The target is a HutD-family protein from Enterococcus.

Target sequence: MFEKKGNQDYVTRAWSGGQTTEILIAPEDSCLTKRNFDFRLSTATVASKTTEFSDFTGYERFIMSLDAPITLQHQNIMIPLQPFEIYRFDGGTTMQSHGKCQDFNVIFKKKYQVSVTVLQNNETVVLFTKGQSILYALQTIKVEVSALETVAEVLLQKGESLVLKGQKQLHVISQKTSFSRNKVAVLTQIKE

Starting binder sequence: MRYRRVWMTARLRYRGADVRLRVLVDAPVDARGRPLVDPDDLSDPEAQRQLRAAARLVLGPDR

The predicted pose of the binder on its target:
């Protein structure tokens, strides 16, 4: 599988503290509120100083800020996170987030093995032998997808994603001339 | 006949994405080592066959 997604494919919903863009939900006919999904990737603009995470008992979560420091809070436990620090927690945990940011979130059933990593310019990664991988672009990148002696090359703009299945190699190359950012994409790999 | 490893390049649209496909192929060459068929000539039947095989490797069988 090889599928490019963009804003024309995403669902964005506003809420009192910001807005959330759903990058991918699986199965395709599942939905967040019914809790009948296997896994879901999203980004959000968090415009409130404090938000409370919804209860997802039965799931695990990854959370990461893409731009600003935040602090997660569980009861009296404070967990400071810098941008691009990945944090995993049980979906049933009562959790608050402090700080406005853009975030990246993965919610998944506990039976899945999920890896979330931030790729740097010119990084090469070998994907899982079986499973699904989602590459989310943090800036305009060229993506080279290799298998054996074949390379497929595609351009992703900021906020676009590429969905892949099976064992392939990725190479990501920034298309910006800016010197300010080395983090170019978020890679989510999912297998059962 | 002599063969050399050359890159064949094609541009295609796949499921709404513009994809540049590069395939390393064995190409027959003349006595000076030049390919007998332009590897960028997509009208050649062997180029089409190798392109289709390559597309299955990276893009997948479901399309």
């Amino acid at each position: 599988m090889f599928e490019k997604k963009g804003n024309q494919d995403y669902v964005t919903r506003a809420w009192s503290g910001g807005q959330t863009t759903e990058i991918l939900i699986a199965p395709e006919d599942s939905c967040l509120t019914k809790r009948n999904f296997d896994f879901r990737l999203s980004t959000a603009t968090v415009a409130s100083k404090t938000t409370e995470f919804s209860d997802f008992t039965g799931y695990e979560r990854f959370i990461m800020s893409l731009d600003a420091p935040i602090t997660l809070q569980h009861q009296n436990i404070m967990i400071p996170l810098q941008p691009f620090e990945i944090y995993r927690f049980d979906g049933g945990t009562t959790m608050q987030s402090h700080g406005k940011c853009q975030d990246f979130n993965v919610i998944f059933k506990k039976k899945y093995q999920v890896s979330v990593t931030v790729l740097q310019n010119n990084e090469t990664v070998v994907l899982f032998t079986k499973g699904q991988s989602i590459l989310y672009a943090l800036q305009t990148i060229k993506v080279e997808v290799s298998a054996l002696e074949t390379v497929a090359e595609v351009l992703l703009q900021k906020g676009e994603s590429l969905v892949l299945k099976g064992q392939k190699q990725l190479h990501v190359i920034s298309q910006k001339t800016s010197f300010s950012r080395n983090k170019v994409a978020v890679l989510t790999q999912i297998k059962e | 006949m002599r063969y050399r490893r050359v890159w064949m390049t094609a541009r295609l649209r796949y499921r709404g994405a513009d994809v540049r496909l590069r395939v390393l192929v064995d190409a027959p060459v003349d006595a000076r080592g030049r390919p007998l068929v332009d590897p960028d000539d997509l009208s050649d039947p062997e180029a089409q066959r190798q392109l289709r095989a390559a597309a299955r490797l990276v893009l997948g069988p479901d399309r």

All structures and binding changes here are a computational model's predictions, not experimental observations.

Round 1. Y14Q+L21W is likely to be very detrimental to binding, relative to the starting design. Originally, the binder's Tyr14 lies against target Phe2, and its Leu21 against target Thr150 and Ala152. The variant has no reliable placement on the target. Glutamine gives up an aromatic ring and tryptophan may crowd two small residues, so either could be responsible.

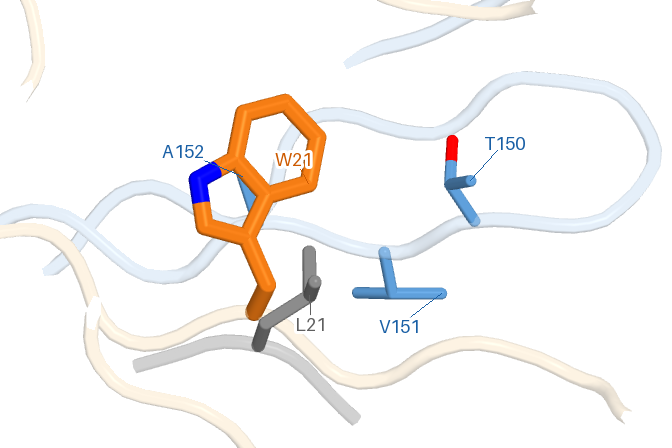
L21W beside target Thr150, Val151 and Ala152, with the old side chain gray, the new one orange and target residues blue. Here and below, any dashes link polar atoms that lie close in one sampled model; a bond that most other predictions lack is treated as absent in the text.

Round 2. If R5M+R22M is applied to the binder, predicted binding goes down sharply. Uncharged methionines cannot keep the salt bridges from binder Arg5 to target Glu149 and from binder Arg22 to target Glu144, although Met22 retains the packing and backbone hydrogen bond with target Val151. Binder Arg15 also loses its bridge to target Glu3. Removing positive charge opposite these glutamates is a plausible cause.

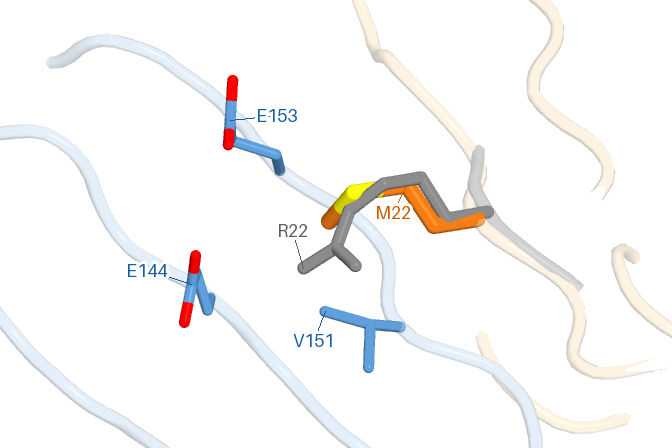
R22M with target Glu144, Val151 and Glu153.

Round 3. The thing to know about V19I+L59K is that it greatly weakens the modelled interaction. Binder Val19 and Leu59 both rest on target Phe2 beforehand, with Val19 also meeting target Ala152. Afterwards, no convincing complex emerges. Isoleucine adds little bulk, so the lysine's charge in a hydrophobic cluster seems the likelier problem, but the effects are not separated.

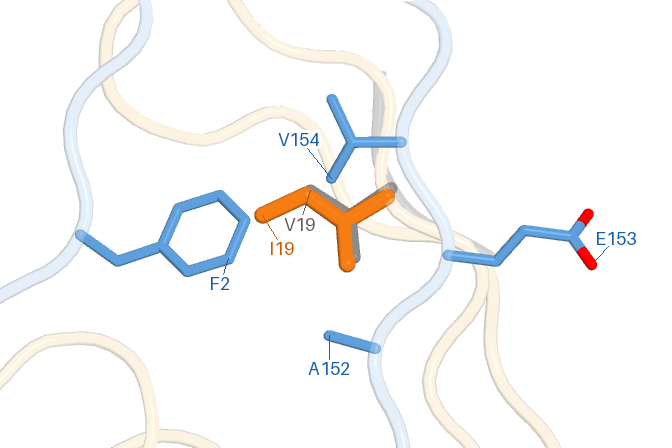
V19I among target Phe2, Ala152, Glu153 and Val154.

Round 4. In the V19A+A54L variant, the predicted bond with the target is much weaker than in the running best. Its position is too uncertain to assign new contacts. Shortening binder Val19 may leave a gap over target Phe2 and Ala152, while leucine may not fit where binder Ala54 meets target Thr150.

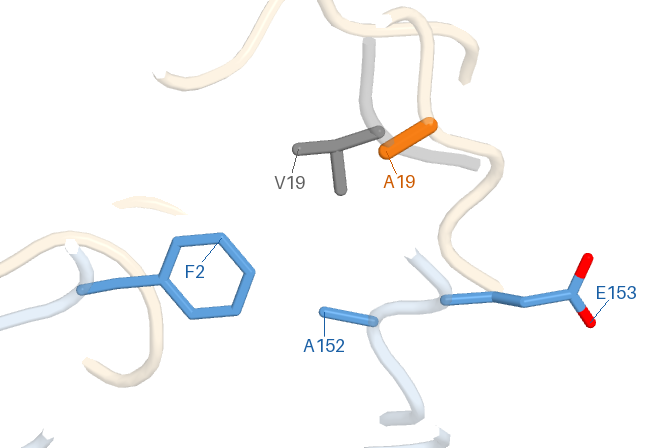
V19A laid onto the earlier design's pose, near target Phe2, Ala152 and Glu153.

Round 5. Upon L21T+L24Y, the complex is expected to form far less readily. Binder Leu21 originally covers target Thr150 and Ala152, and binder Leu24 lies against target Glu149, their backbones hydrogen bonded. The variant settles into no dependable arrangement. Threonine may offer too little nonpolar surface, or tyrosine too much bulk.

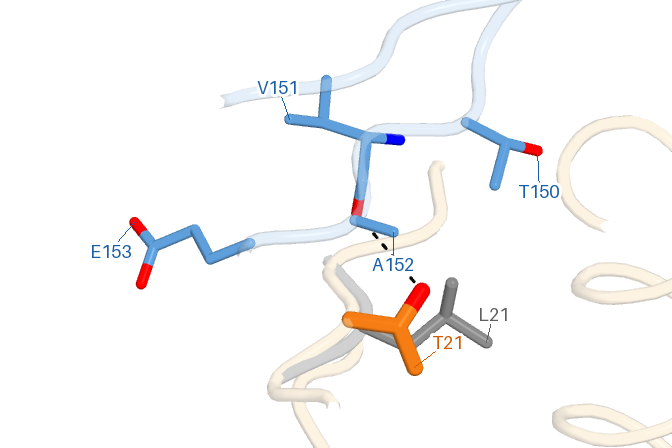
L21T facing target Thr150, Val151, Ala152 and Glu153.

Round 6. R20Y+R22T is likely, relative to the running best, to be highly detrimental to binding. Binder positions 20 and 22 keep their backbone hydrogen bonds to target Glu153 and Val151, but lose their packing there and their salt bridges to target Glu153 and Glu144. Binder Arg15's bridge to target Glu3 goes too. Backbone pairing between the strands apparently cannot compensate for these side-chain losses.

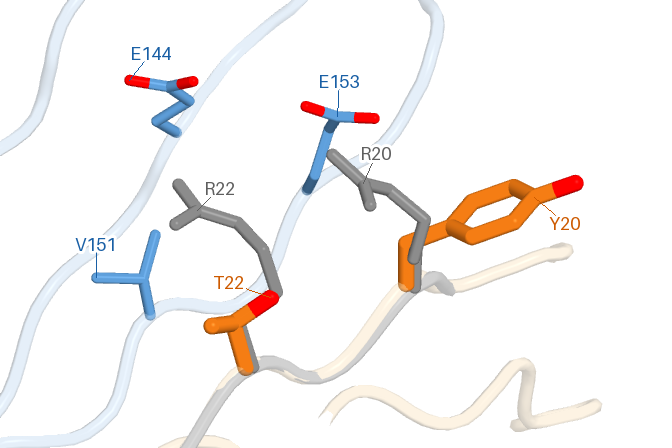
R20Y+R22T opposite target Glu144, Val151 and Glu153.

Round 7. If R22D+L59R is applied, computed binding falls steeply, and no trustworthy bound structure remains. Aspartate puts a negative charge where binder Arg22 pairs with target Glu144, which could turn attraction into repulsion. Arginine, like the earlier lysine, brings charge to the place where binder Leu59 meets the ring of target Phe2.

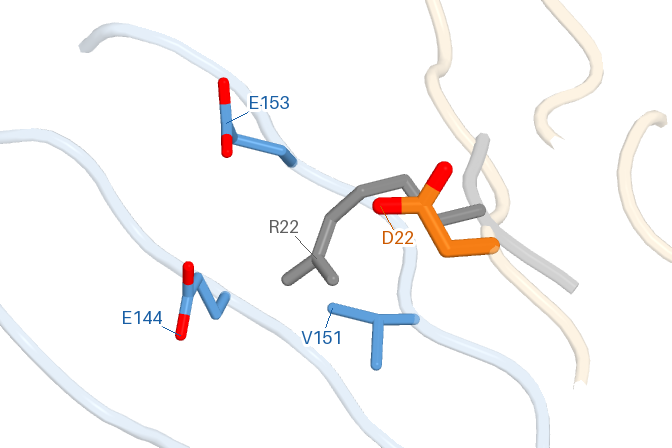
R22D superimposed on the earlier design's pose, with target Glu144, Val151 and Glu153.

Round 8. The point about W7F+R15H is that it weakens the predicted interaction. Binder Trp7 only grazes target Glu149, and phenylalanine makes no lasting contact. The larger change is in the binder's loop, where His15 brushes target Phe2 and Lys4 in place of the salt bridge to target Glu3. Losing that bridge with so little in return may explain the decline.

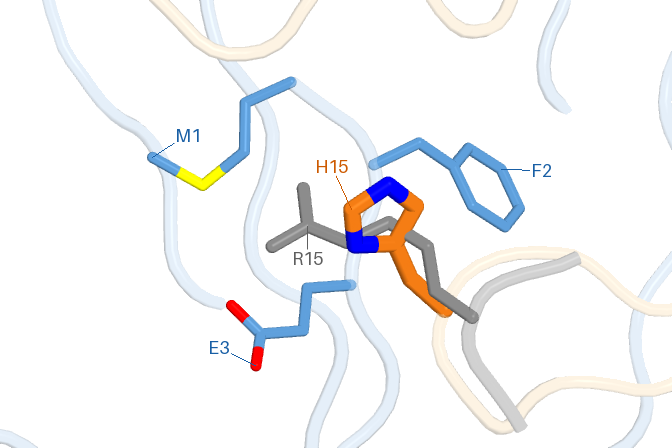
R15H near target Met1, Phe2 and Glu3.

Round 9. In the A17Q+R22Q variant, the modelled bond is far weaker than in the running best, and the binder's location is unresolved. Glutamine may be too large where binder Ala17 sits against target Lys4. At binder position 22, it lacks the charge that pairs with target Glu144.

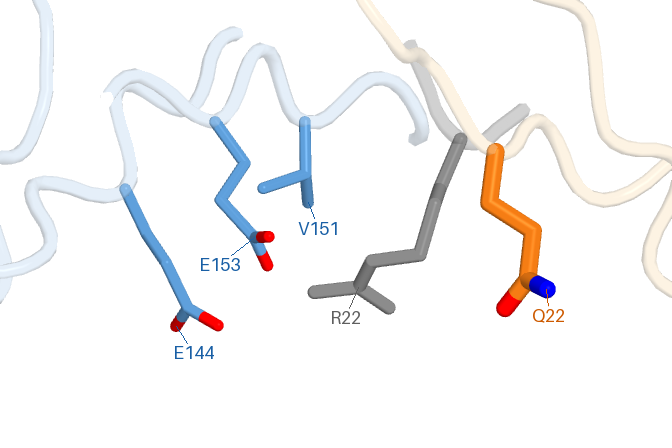
R22Q overlaid on the earlier design's pose, beside target Glu144, Val151 and Glu153.

Round 10. Upon R15G+A47F, the complex is predicted to form more readily, and this variant replaces the starting design as the running best. Binder Gly15 trades the bridge to target Glu3 for a backbone hydrogen bond with target Lys4, perhaps because glycine allows loop shapes that other residues resist. Position 47, in the binder's helix, has no persistent target contact before or after, though an indirect contribution is possible.

Elsewhere, binder Trp7, Ala17 and Val23 gain packing against target Glu149, Phe2 and Thr150, respectively. Binder Val19 leaves target Phe2, and binder Arg22 loses its bridge to target Glu144 and its packing with target Val151, so those contacts appear dispensable here.

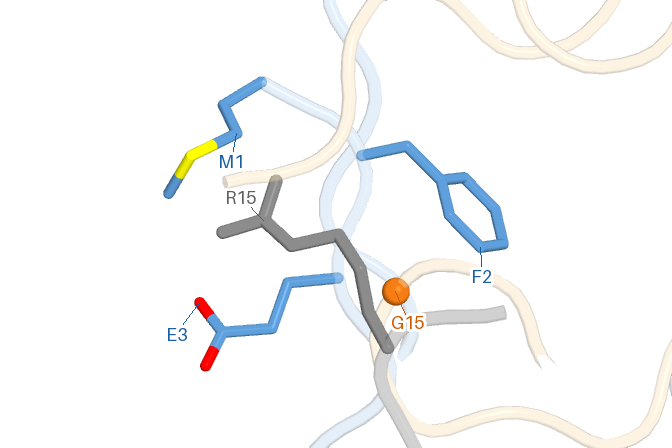
R15G alongside target Met1, Phe2 and Glu3.

Round 11. V58E+R63V is likely to be very harmful to binding, relative to the running best. Binder Val58 nestles among target Val145, Ser146, Ala147 and Thr150. Glutamate keeps only Thr150, adding a hydrogen bond to it. Binder position 63 loses its contact with target Met1, and other packing shifts. The new hydrogen bond probably cannot repay the cost of placing a charge in a largely nonpolar patch.

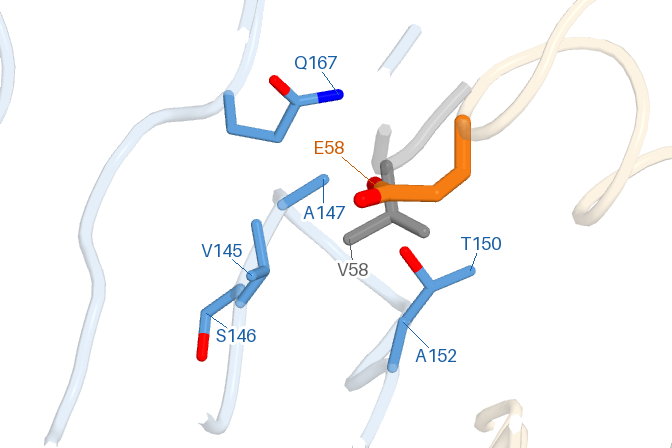
V58E among target Val145, Ser146, Ala147 and Thr150.

Round 12. If G15N+R20P is applied, expected binding goes far down, leaving no credible docked structure. Proline lacks an amide hydrogen and suits strands poorly, so it probably disrupts the backbone pairing of binder Arg20 with target Glu153, besides removing their salt bridge. Asparagine might also disturb the binder loop's hold on target Lys4.

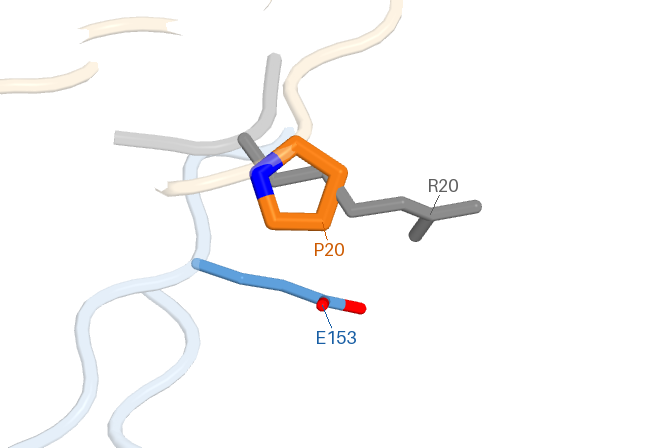
R20P laid onto the earlier design's pose, opposite target Glu153.

Round 13. The thing to know about L21M+R63M is that it leaves predicted binding about the same. Binder Met21 keeps target Ala152 but gives up target Thr150, and binder position 63 releases target Met1. Among other gains and losses, binder Ala54 picks up Thr150 and binder Val19 returns to target Phe2, which may compensate. The Met1 contact looks expendable, pointing toward V58E as the trouble in round 11. Neither replacement is kept.

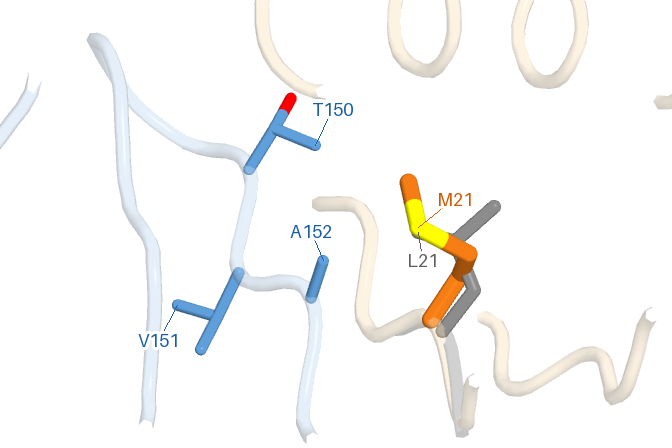
L21M next to target Thr150, Val151 and Ala152.

Round 14. In the W7F+L57N variant, the computed bond is about as strong as in the running best, which stays unchanged. The smaller ring at binder position 7 only skims target Glu149, where tryptophan lies against it. Asparagine loses binder Leu57's faint touch on target Ala147. Neither contact seems to matter much in this design.

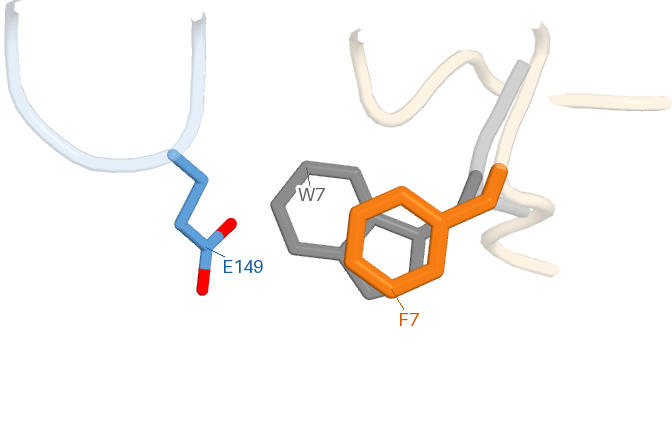
W7F beside target Glu149.

Round 15. Upon R22K+V23F, the modelled complex forms more readily, and both replacements are carried forward. Binder Lys22 preserves the positive charge and the backbone hydrogen bond to target Val151. Binder Phe23 meets target Thr150 as valine does, but with a larger side chain. Binder Leu57 now settles against target Ala147 and Leu148, and binder Val19 takes over from Ala17 on target Phe2, while binder Leu59 leaves target Val145 and Ala152. The ring may improve the local fit, though its effect is not isolated.

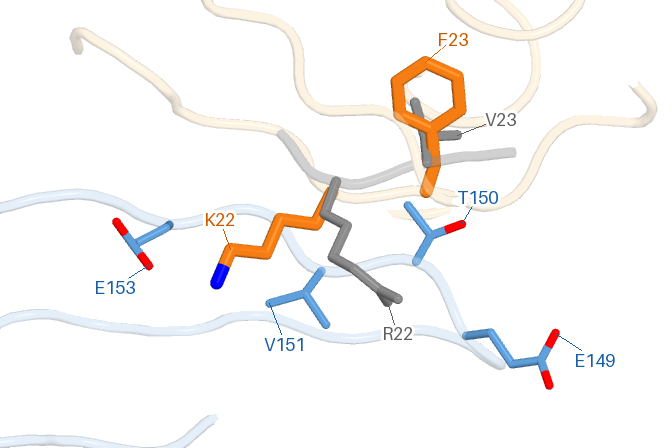
R22K+V23F along target Glu149, Thr150, Val151 and Glu153.

Round 16. A10R+L51F is likely, relative to the running best, to be beneficial for binding, and both replacements are kept. Neither binder position 10, in the first strand, nor 51, in the helix, holds a steady contact with the target before or after. The contacts do not explain this gain.

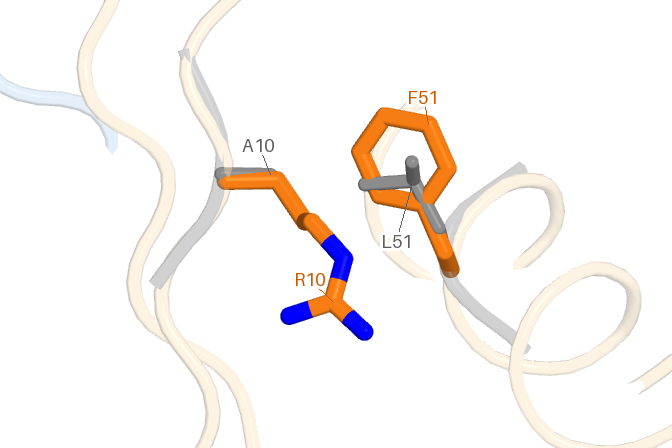
A10R+L51F, with no target residue close enough to be drawn.

Round 17. If R5K+A17S is applied, predicted binding drops substantially. Binder Lys5 stays positive but loses the salt bridge to target Glu149. Since methionine also loses it, arginine's reach and forked tip may matter. At binder position 17, the more polar serine stays against target Lys4 but loses alanine's contact with target Val154. Either loss could contribute.

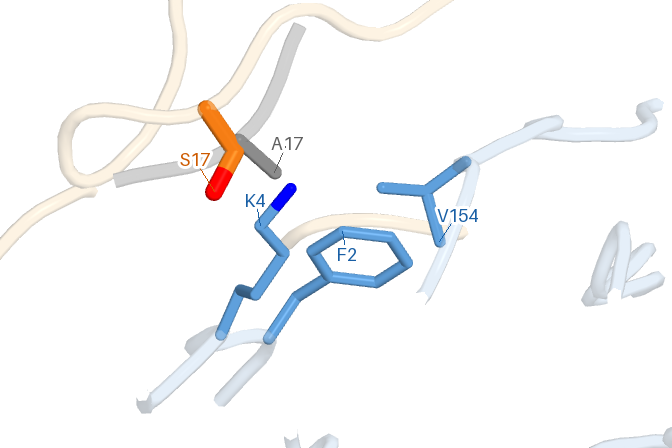
A17S near target Phe2, Lys4 and Val154.

Round 18. The point about L24M+L57F is that it weakens the computed interaction. Binder Met24 maintains the packing with target Glu149 and adds a backbone hydrogen bond to it. Binder Phe57 keeps target Leu148 but loses target Ala147. Leucine may fit this spot better than a rigid ring, although the position tolerates asparagine in round 14, before this packing forms.

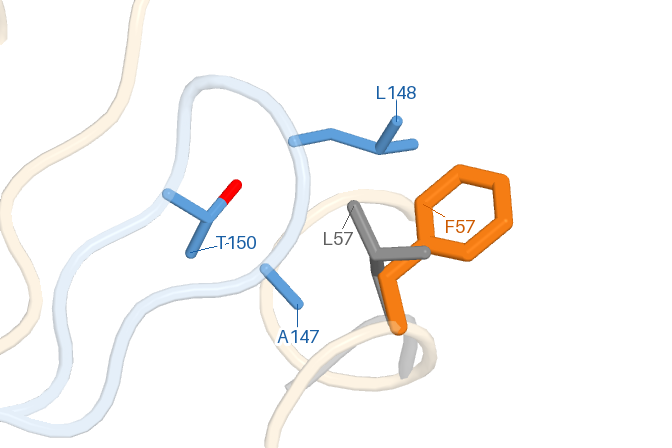
L57F facing target Ala147, Leu148 and Thr150.

The best design overall comes from round 16 and carries A10R+R15G+R22K+V23F+A47F+L51F. It is predicted to bind far better than the start, with a confidently modelled interface.

Final binder sequence: MRYRRVWMTRRLRYGGADVRLKFLVDAPVDARGRPLVDPDDLSDPEFQRQFRAAARLVLGPDR

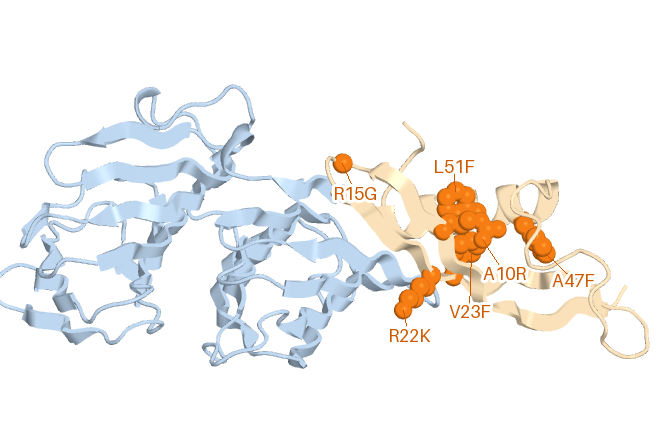
The whole final complex, with the target pale blue, the binder pale orange and side chains that differ from the start as orange spheres.

The predictions favor a binder whose second strand pairs with the target's backbone, through binder positions 20 and 22 opposite target Glu153 and Val151. Long, positive side chains suit these positions, and arginine at binder position 5 reaches target Glu149. Glycine at binder position 15 accompanies a backbone hydrogen bond to target Lys4, while a small alanine at 17 fits against target Lys4 and Val154.

Around this pairing, they favor hydrophobic cover. Binder Tyr14, Val19 and Leu59 gather on target Phe2, binder Leu21 and Phe23 on target Thr150, and binder Leu57 and Val58 on the patch formed by target Val145, Ala147 and Leu148. Binder Arg10, Phe47 and Phe51 accompany predicted gains without steady target contacts.

The predictions argue against charge at binder positions 58 and 59, proline in the pairing strand, loss of positive charge at 5, 20 or 22, and large changes in size or polarity at 17, 19 and 21. Because every round changes two residues, these single-position preferences remain inferences.